Scientist: The target is the bacterial ribosome silencing factor: MTDLSLQPYIDSIVSLLDEKKVEDIRTYFVAETSWMTDYVIVSTIKNSVHAKSVLVQLEQFFHKMDKSDVVYSHPRVTGDPNSGWIILDANSVVVHCLDDDSRNFYNIDALFEKQGNVHYF

The starting nanobody, numbered sequentially like the target, is: QVQLQESGGGLVQAGGSLRLSCAASGTLDNVLSMGWYRQAPGKEREFVAAINWEGSTKYADSVKGRFTISRDNAKNTVYLQMNSLKPEDTAVYYCAVDKLLGIYTGRKTYWGQGTQVTVSS

This is the structural model for those sequences.
């Protein structure tokens, strides 16, 4: 069961990523898990220049949001655009941008699809 | 939160073999991969091999065909079988774990203390 109160924001973020030519955009509802967020968006970036451009646009999007919303307006960024994996954490929504090699090797899509913890061991 | 203990290093003649072990303990949920890096004196730490949470592997070109990474889920342990060793393989070998920590920290890499491998002529 998804929390539809955030759906307009998710739709806007997906549209922004699509406009910036981000590929294979997948959205996972994870509110009933241990991830401490409601939504995870996973997407594929081409290179570090593309990642930096996408990051700027996402930061600008979140800075315009009403602070009374459940989405954090000053997101934390982890990862390095040059590393091929960046995470933009806006509390109720977390956006992952990975290059193709990283997305394929780490396979975080399967992790978020399972709606539960995946134990390496 | 994750502790890593490497073992199995030592002195070996060129052409010989060693098997490194890395035992993981602590909070192991959502581990994406375990792997090995190495650092020779005066050089930067470099990637050697990794195995992801589903069992897929990747290797640096310099070790393909000579090194094999594997895991034993019952022991929370990852192994690096190193065959046909060369003096150029001399380094401190570090175990590394990548895991997701949720919305506040994103991704984190944990490192072991390292084990010395010395390959003599």
């Amino acid at each position: 069961m998804t929390d539809l109160s955030l759906q307009p924001y998710i739709d806007s973020i997906v549209s922004l990523l699509d406009e910036k030519k981000v590929e294979d955009i997948r959205t996972y509802f994870v509110a009933e898990t241990s991830w401490m967020t409601d939504y995870v968006i996973v997407s594929t970036i081409k290179n570090s220049v593309h990642a930096k451009s996408v990051l700027v646009q996402l930061e600008q999007f979140f800075h315009k949001m009403d602070k009374s919303d459940v989405v954090y307006s000053h997101p934390r960024v982890t990862g390095d655009p040059n590393s091929g994996w960046i995470i933009l954490d806006a509390n109720s929504v977390v956006v992952h941008c990975l290059d193709d090699d990283s997305r394929n090797f780490y396979n975080i899509d399967a992790l978020f699809e399972k709606q539960g913890n995946v134990h390496y061991f | 939160q994750v502790q890593l203990q490497e073992s199995g290093g030592g002195l070996v003649q060129a052409g010989g073999s060693l098997r490194l072990s890395c035992a993981a303990s602590g909070t192991l949920d959502n581990v994406l991969s375990m792997g090995w890096y190495r650092q020779a004196p005066g050089k930067e730490r470099e990637f050697v091999a990794a195995i992801n949470w589903e069992g897929s592997t990747k290797y640096a070109d310099s070790v393909k065909g000579r090194f094999t990474i594997s895991r034993d889920n019952a022991k929370n342990t990852v192994y690096l079988q190193m065959n046909s060793l060369k003096p150029e393989d001399t380094a401190v070998y570090y175990c590394a774990v990548d895991k997701l920590l949720g919305i506040y920290t994103g991704r984190k890499t944990y490192w072991g203390q390292g084990t010395q491998v010395t390959v003599s002529s």

Colleague: All structures and binding effects here are computed predictions, not experimental measurements.

Scientist: What happens with M to K at position 34 in CDR1 and E to D at position 54 in CDR2?

Colleague: That is a predicted loss. M34 grazes the target's F121, while lysine finds no lasting partner. The shorter D54 keeps the hydrogen bond to the target's N107, but the binder's S33 and N52 stop packing against the target's F105, which may matter more.

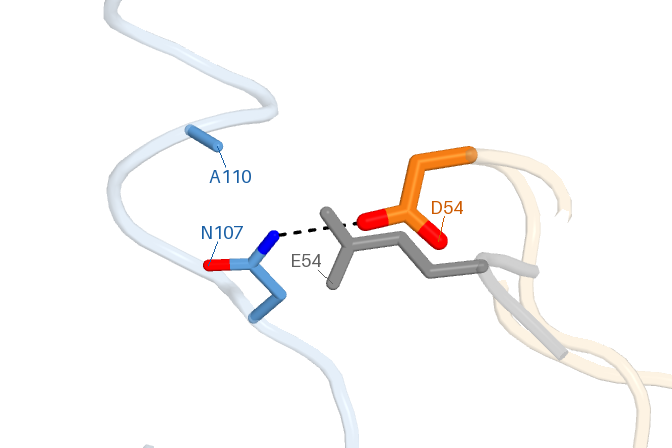
E to D at position 54 beside target N107 and A110, with the old side chain gray, the new one orange and target residues blue. Each close-up shows one of several predicted models, with close polar atoms joined by dashes; the text goes by what most predictions agree on, which may be fewer bonds.

Scientist: How about N to M at position 52 with E to N at position 54, both in CDR2?

Colleague: The modelled interaction gets weaker. Methionine lies against the target's F105 and Y106 but cannot make asparagine's hydrogen bond to the F105 backbone. N54 only brushes the target's N107. Losing both bonds plausibly outweighs the added nonpolar contact.

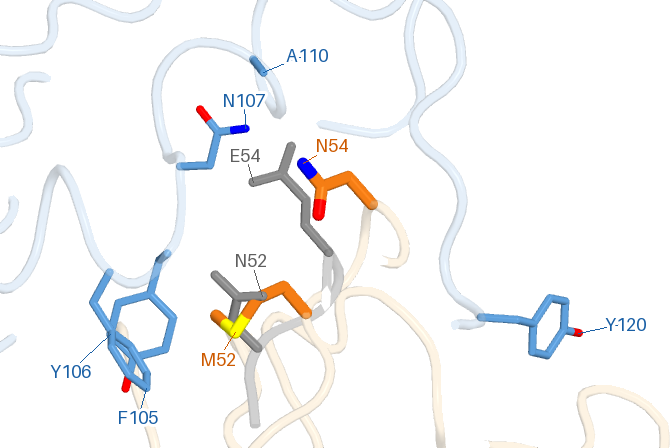
N to M at position 52 and E to N at position 54, with target F105, Y106 and N107.

Scientist: And in CDR3, G to N at position 102 with T to A at position 105?

Colleague: This candidate is predicted to bind more tightly and becomes the parent. T105 has no stable contact, whereas alanine settles against the target's strand residues D89 and V94, perhaps because it is small enough to fit. Position 102 trades a faint contact with target W35 for one with D89, and the binder's L100 reaches target F112. Neither mutation can take sole credit.

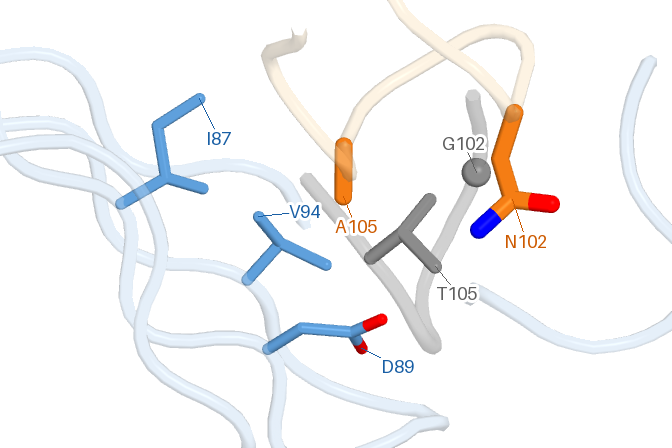
T to A at position 105 and G to N at position 102 near target I87, D89 and V94, with the old binder laid onto the new pose.

Scientist: What about S to N at position 33 in CDR1 and K to S at position 58 in CDR2?

Colleague: Predicted binding weakens. Position 33 still meets the target's F105 and Y106, position 58 still meets F105, and contacts appear with target Y120 and F121. The contacts don't explain the loss.

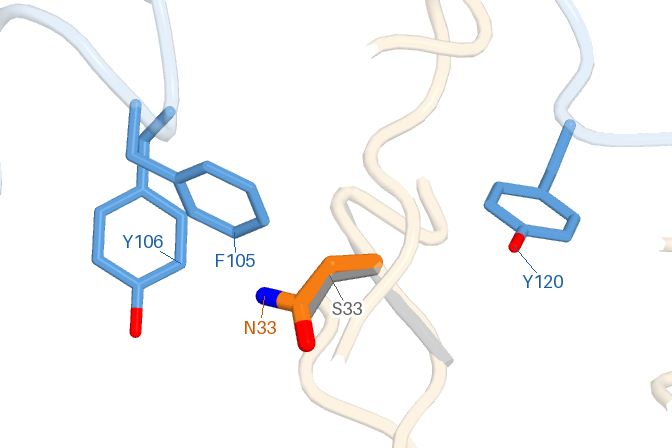
S to N at position 33, with target F105, Y106 and Y120.

Scientist: Suppose CDR2 takes N to V at position 52 and E to T at position 54?

Colleague: The result is a predicted loss. Valine touches the target's F105 and Y106, and threonine rests against N107, but both original hydrogen bonds disappear. Simple contact seems a poor substitute for them.

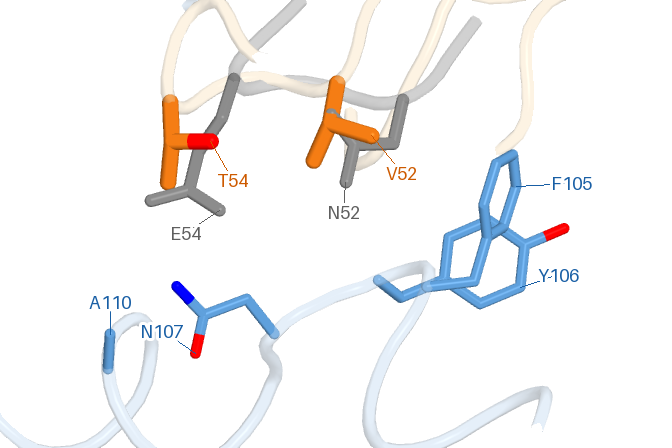
N to V at position 52 and E to T at position 54, with target F105, Y106 and N107.

Scientist: What of I to L at position 51 in CDR2 and L to V at position 100 in CDR3?

Colleague: That candidate is predicted to bind more weakly. Position 51 goes from skimming the target's F105 to a backbone hydrogen bond with Y120. However, the shorter V100 leaves target F112 for W35 and W85, and the binder's W53 loses target L111. Those lost hydrophobic contacts may be the cost.

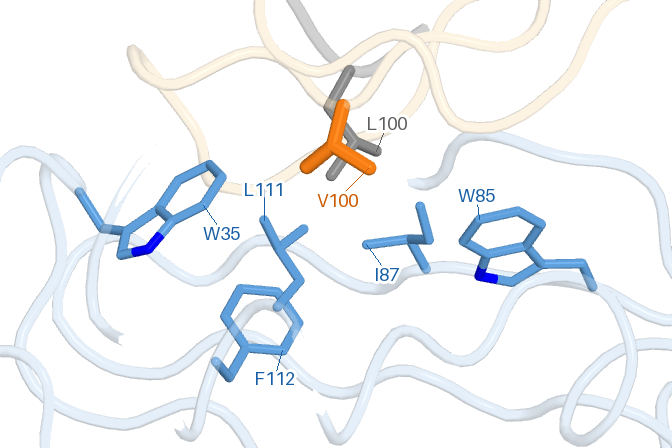
L to V at position 100, with target W35, W85 and F112.

Scientist: And L to S at position 32 with S to Y at position 33, in CDR1?

Colleague: A large predicted loss follows, with no reliable placement of the binder. In the parent, L32 nestles against the target's W85 and Y106, and S33 against F105 and Y106. Serine probably offers those rings too little nonpolar surface, while tyrosine may crowd its site.

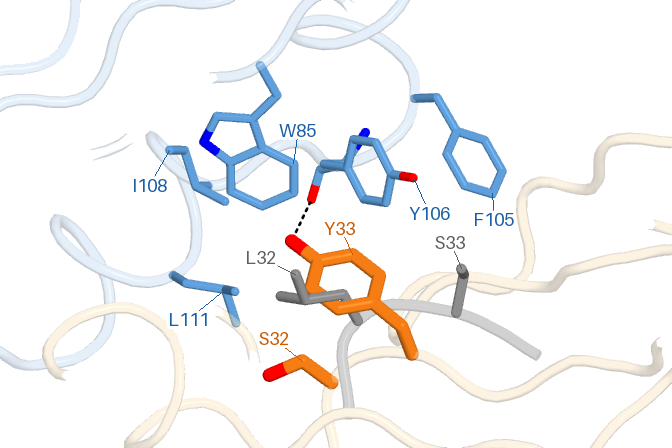
S to Y at position 33 and L to S at position 32, with target W85, F105 and Y106.

Scientist: What does L to V at position 32 do, alongside E to Q at position 54?

Colleague: It weakens the modelled interaction. Valine retains the target's W85 and Y106, and glutamine still hydrogen bonds to N107. With the partners unchanged, the smaller hydrophobe or the missing charge is only a possible cause.

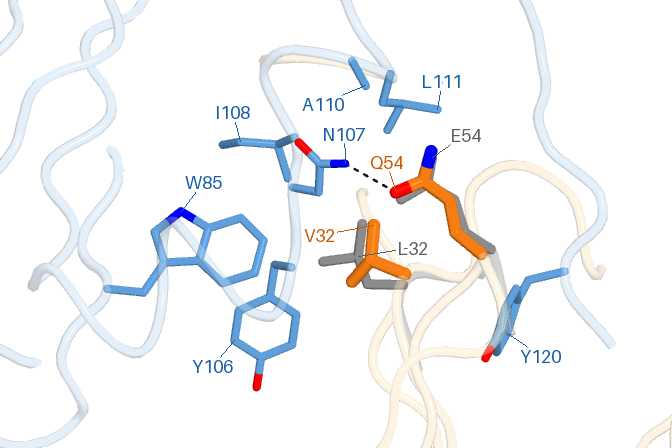
L to V at position 32 and E to Q at position 54, with target W85, Y106 and N107.

Scientist: How does CDR2 take I to W at position 51 and K to S at position 58?

Colleague: Binding is predicted to be weaker. Despite its bulk, tryptophan only skims the target's F105, as isoleucine does. S58 keeps its F105 contact, though with less surface to offer than lysine. In CDR3, R107 gains a hydrogen bond to the target's W85 backbone, but L100 loses target F112, which may contribute.

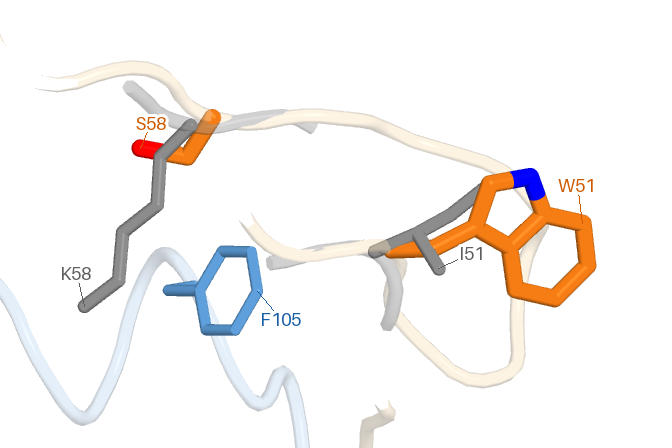
K to S at position 58 and I to W at position 51, with target F105.

Scientist: What about D to H at position 98 and A to V at position 105, in CDR3?

Colleague: The modelled interaction gets weaker. D98 hydrogen bonds to the target's Y106, a natural pairing of carboxylate and hydroxyl, while histidine merely leans against it. Valine leaves the target's D89 and V94 and just grazes T78 and I87, suggesting it is too large for alanine's spot.

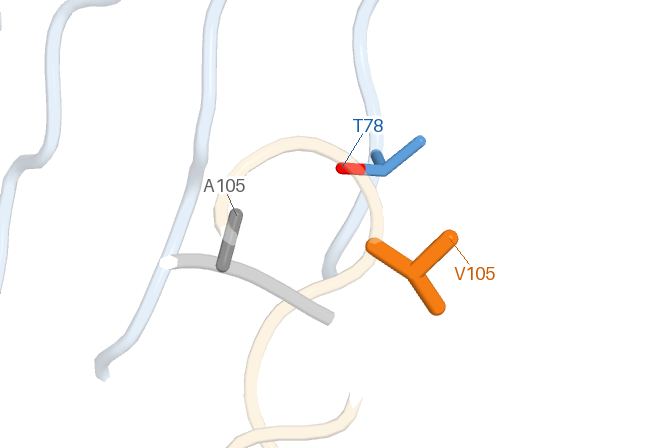
A to V at position 105 near target T78, with the old binder laid onto the new pose.

Scientist: And L to I at position 28 in CDR1 with L to P at position 100?

Colleague: The predicted loss is large, and no trustworthy arrangement emerges. The parent's L28 only brushes the target's F121, while L100 sits against F112. Proline could both remove that contact and distort CDR3, though its effect isn't isolated.

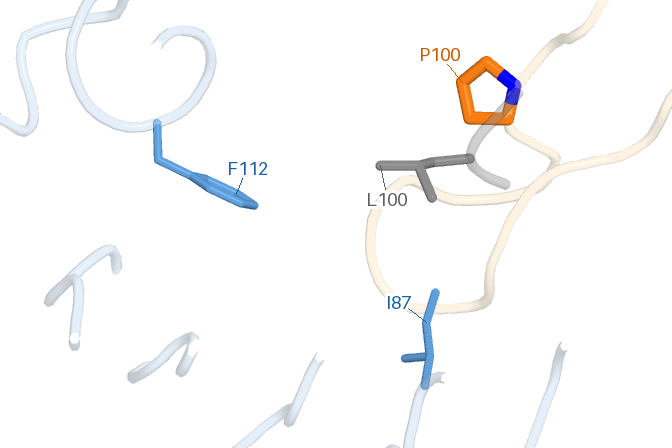
L to P at position 100, with target I87 and F112.

Scientist: What comes of I to V at position 51 and, in CDR3, Y to F at position 104?

Colleague: Predicted binding is about the same, and the parent stays. Valine lightly touches the target's F105, as before, plus F121. Y104 contacts target V30, S34, V40 and F112 and hydrogen bonds to T33 and, through its backbone, H96. Phenylalanine, lacking the hydroxyl, lies against target R76 instead. New contacts from the binder's N102 to target W35 and A105 to target D89 may compensate.

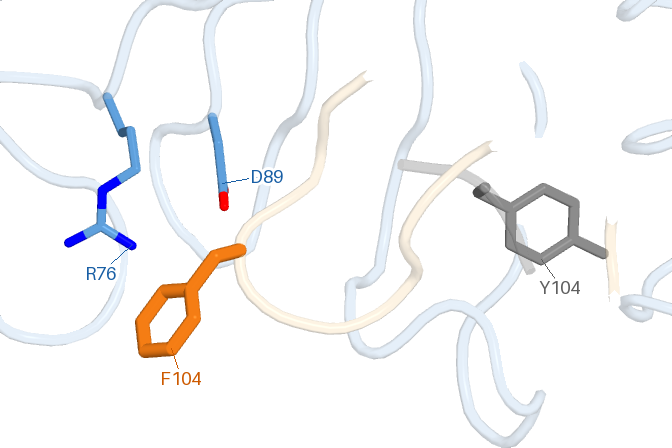
Y to F at position 104 with target R76 and D89, the old binder laid onto the new pose.

Scientist: How about L to P at position 28 with N to D at position 52?

Colleague: The modelled interaction gets much weaker, leaving the binder's position uncertain. Aspartate has asparagine's shape but no side-chain donor, so it probably cannot keep the bond to the target's F105 backbone. Proline, replacing the leucine near target F121, may also strain CDR1.

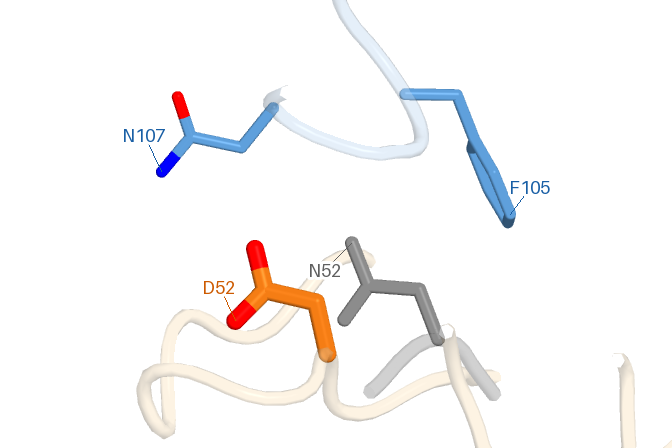
N to D at position 52, with target F105 and N107.

Scientist: What if we take M to Y at position 34 and A back to T at position 105?

Colleague: That gives a predicted loss. The parent's M34 rests against the target's F121, but tyrosine holds no contact. Threonine gives up target D89 and V94 and only skims T78. The binder also shifts, bringing its I103 against target T37 and V94. Again, position 105 seems short of room.

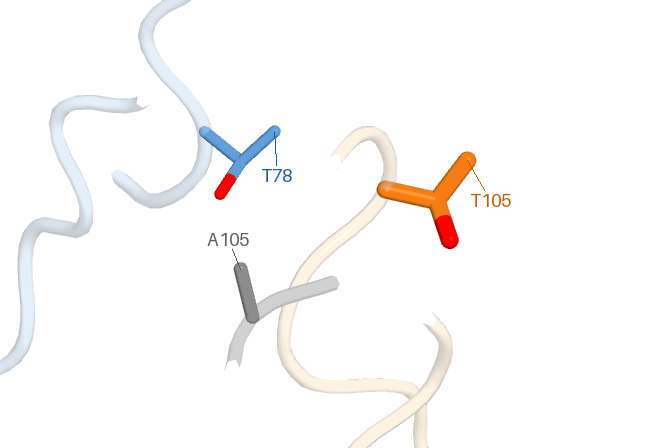
A to T at position 105 near target T78, with the old binder laid onto the new pose.

Scientist: And E to A at position 54 with G to P at position 106 in CDR3?

Colleague: This is predicted to bind far more weakly, with no dependable structure for the complex. Alanine's side chain cannot hydrogen bond to the target's N107. G106 only brushes target T78 and I87, but may allow a backbone bend that proline forbids.

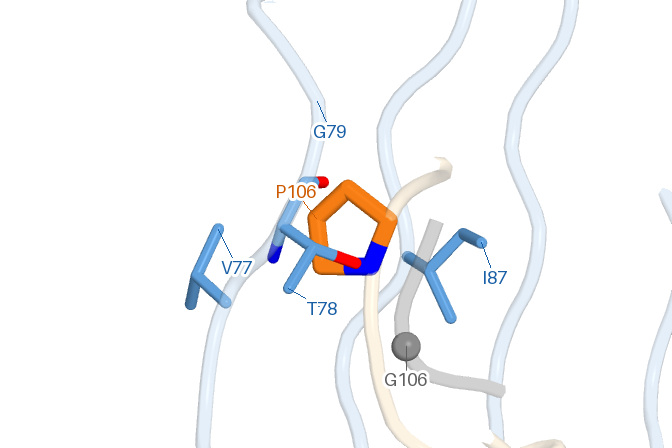
G to P at position 106 near target T78 and I87, with the variant laid onto the parent's pose.

Scientist: What about N to E at position 52 and A to M at position 105?

Colleague: It is a large predicted loss. Glutamate stays against the target's F105 but loses the backbone hydrogen bond. Methionine, like the other larger residues at 105, misses target D89 and V94 and only grazes T78.

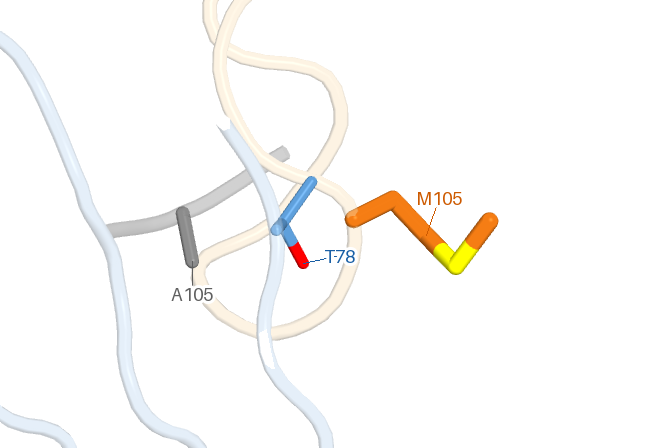
A to M at position 105 near target T78, with the old binder laid onto the new pose.

Scientist: And N to D at position 30 in CDR1 with I to G at position 103 in CDR3?

Colleague: The modelled interaction gets stronger, and both mutations are kept. The parent's N30 has no lasting contact. Aspartate hydrogen bonds to the backbone of the target's N117 and V118, as suits a carboxylate facing backbone amides, and its own backbone also bonds with V118. I103 only brushes target T33 and F112, whereas glycine makes a backbone hydrogen bond to T37, perhaps by letting the loop approach. Either mutation could drive the gain.

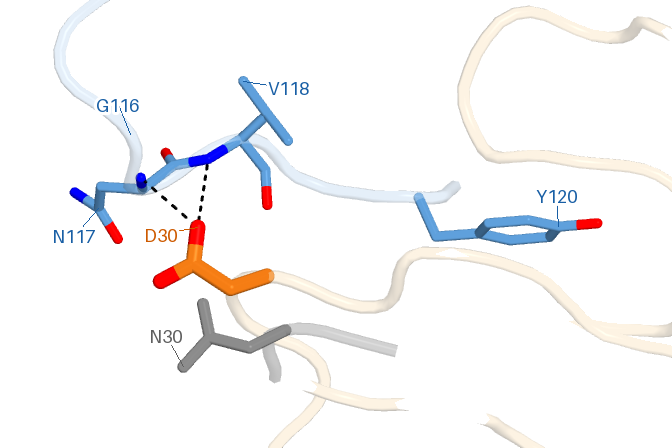
N to D at position 30, with target N117, V118 and Y120.

Scientist: Which design is best overall?

Colleague: That candidate, carrying D30, N102, G103 and A105. It is predicted to bind more tightly than the start, with moderate confidence in its interface: QVQLQESGGGLVQAGGSLRLSCAASGTLDDVLSMGWYRQAPGKEREFVAAINWEGSTKYADSVKGRFTISRDNAKNTVYLQMNSLKPEDTAVYYCAVDKLLNGYAGRKTYWGQGTQVTVSS

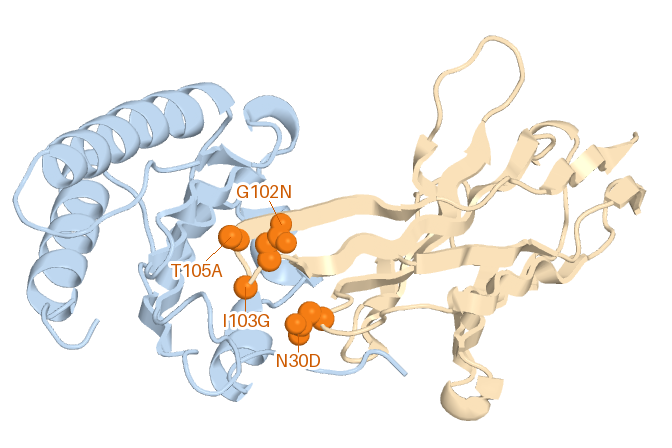
The whole final complex, with the target pale blue, the binder pale orange and side chains that differ from the start as orange spheres.

Scientist: So what does this target want from a binder?

Colleague: The predictions favor covering the target's helical F105 and Y106 while meeting nearby polar groups. On the binder, that means hydrophobic L32, small S33, a donor at N52, and carboxylates at E54 and D98, facing target N107 and Y106 respectively. The binder's large W53 covers target A110, L111 and K114.

In CDR3, they favor L100 against target F112, an aromatic residue at 104, and small residues at 103 and 105, where the loop meets target T37, D89 and V94. At the target's tail, they favor the binder's D30 facing the backbone and M34 against Y120 and F121, although extra tail contacts also appear in candidates predicted to bind more weakly.

Because the mutations come in pairs, individual preferences remain inferences. The predictions argue against proline at binder positions 28, 100 and 106, anything larger than alanine at 105, shrinking L32, enlarging S33, and giving up the hydrogen bonds at 52, 54 and 98.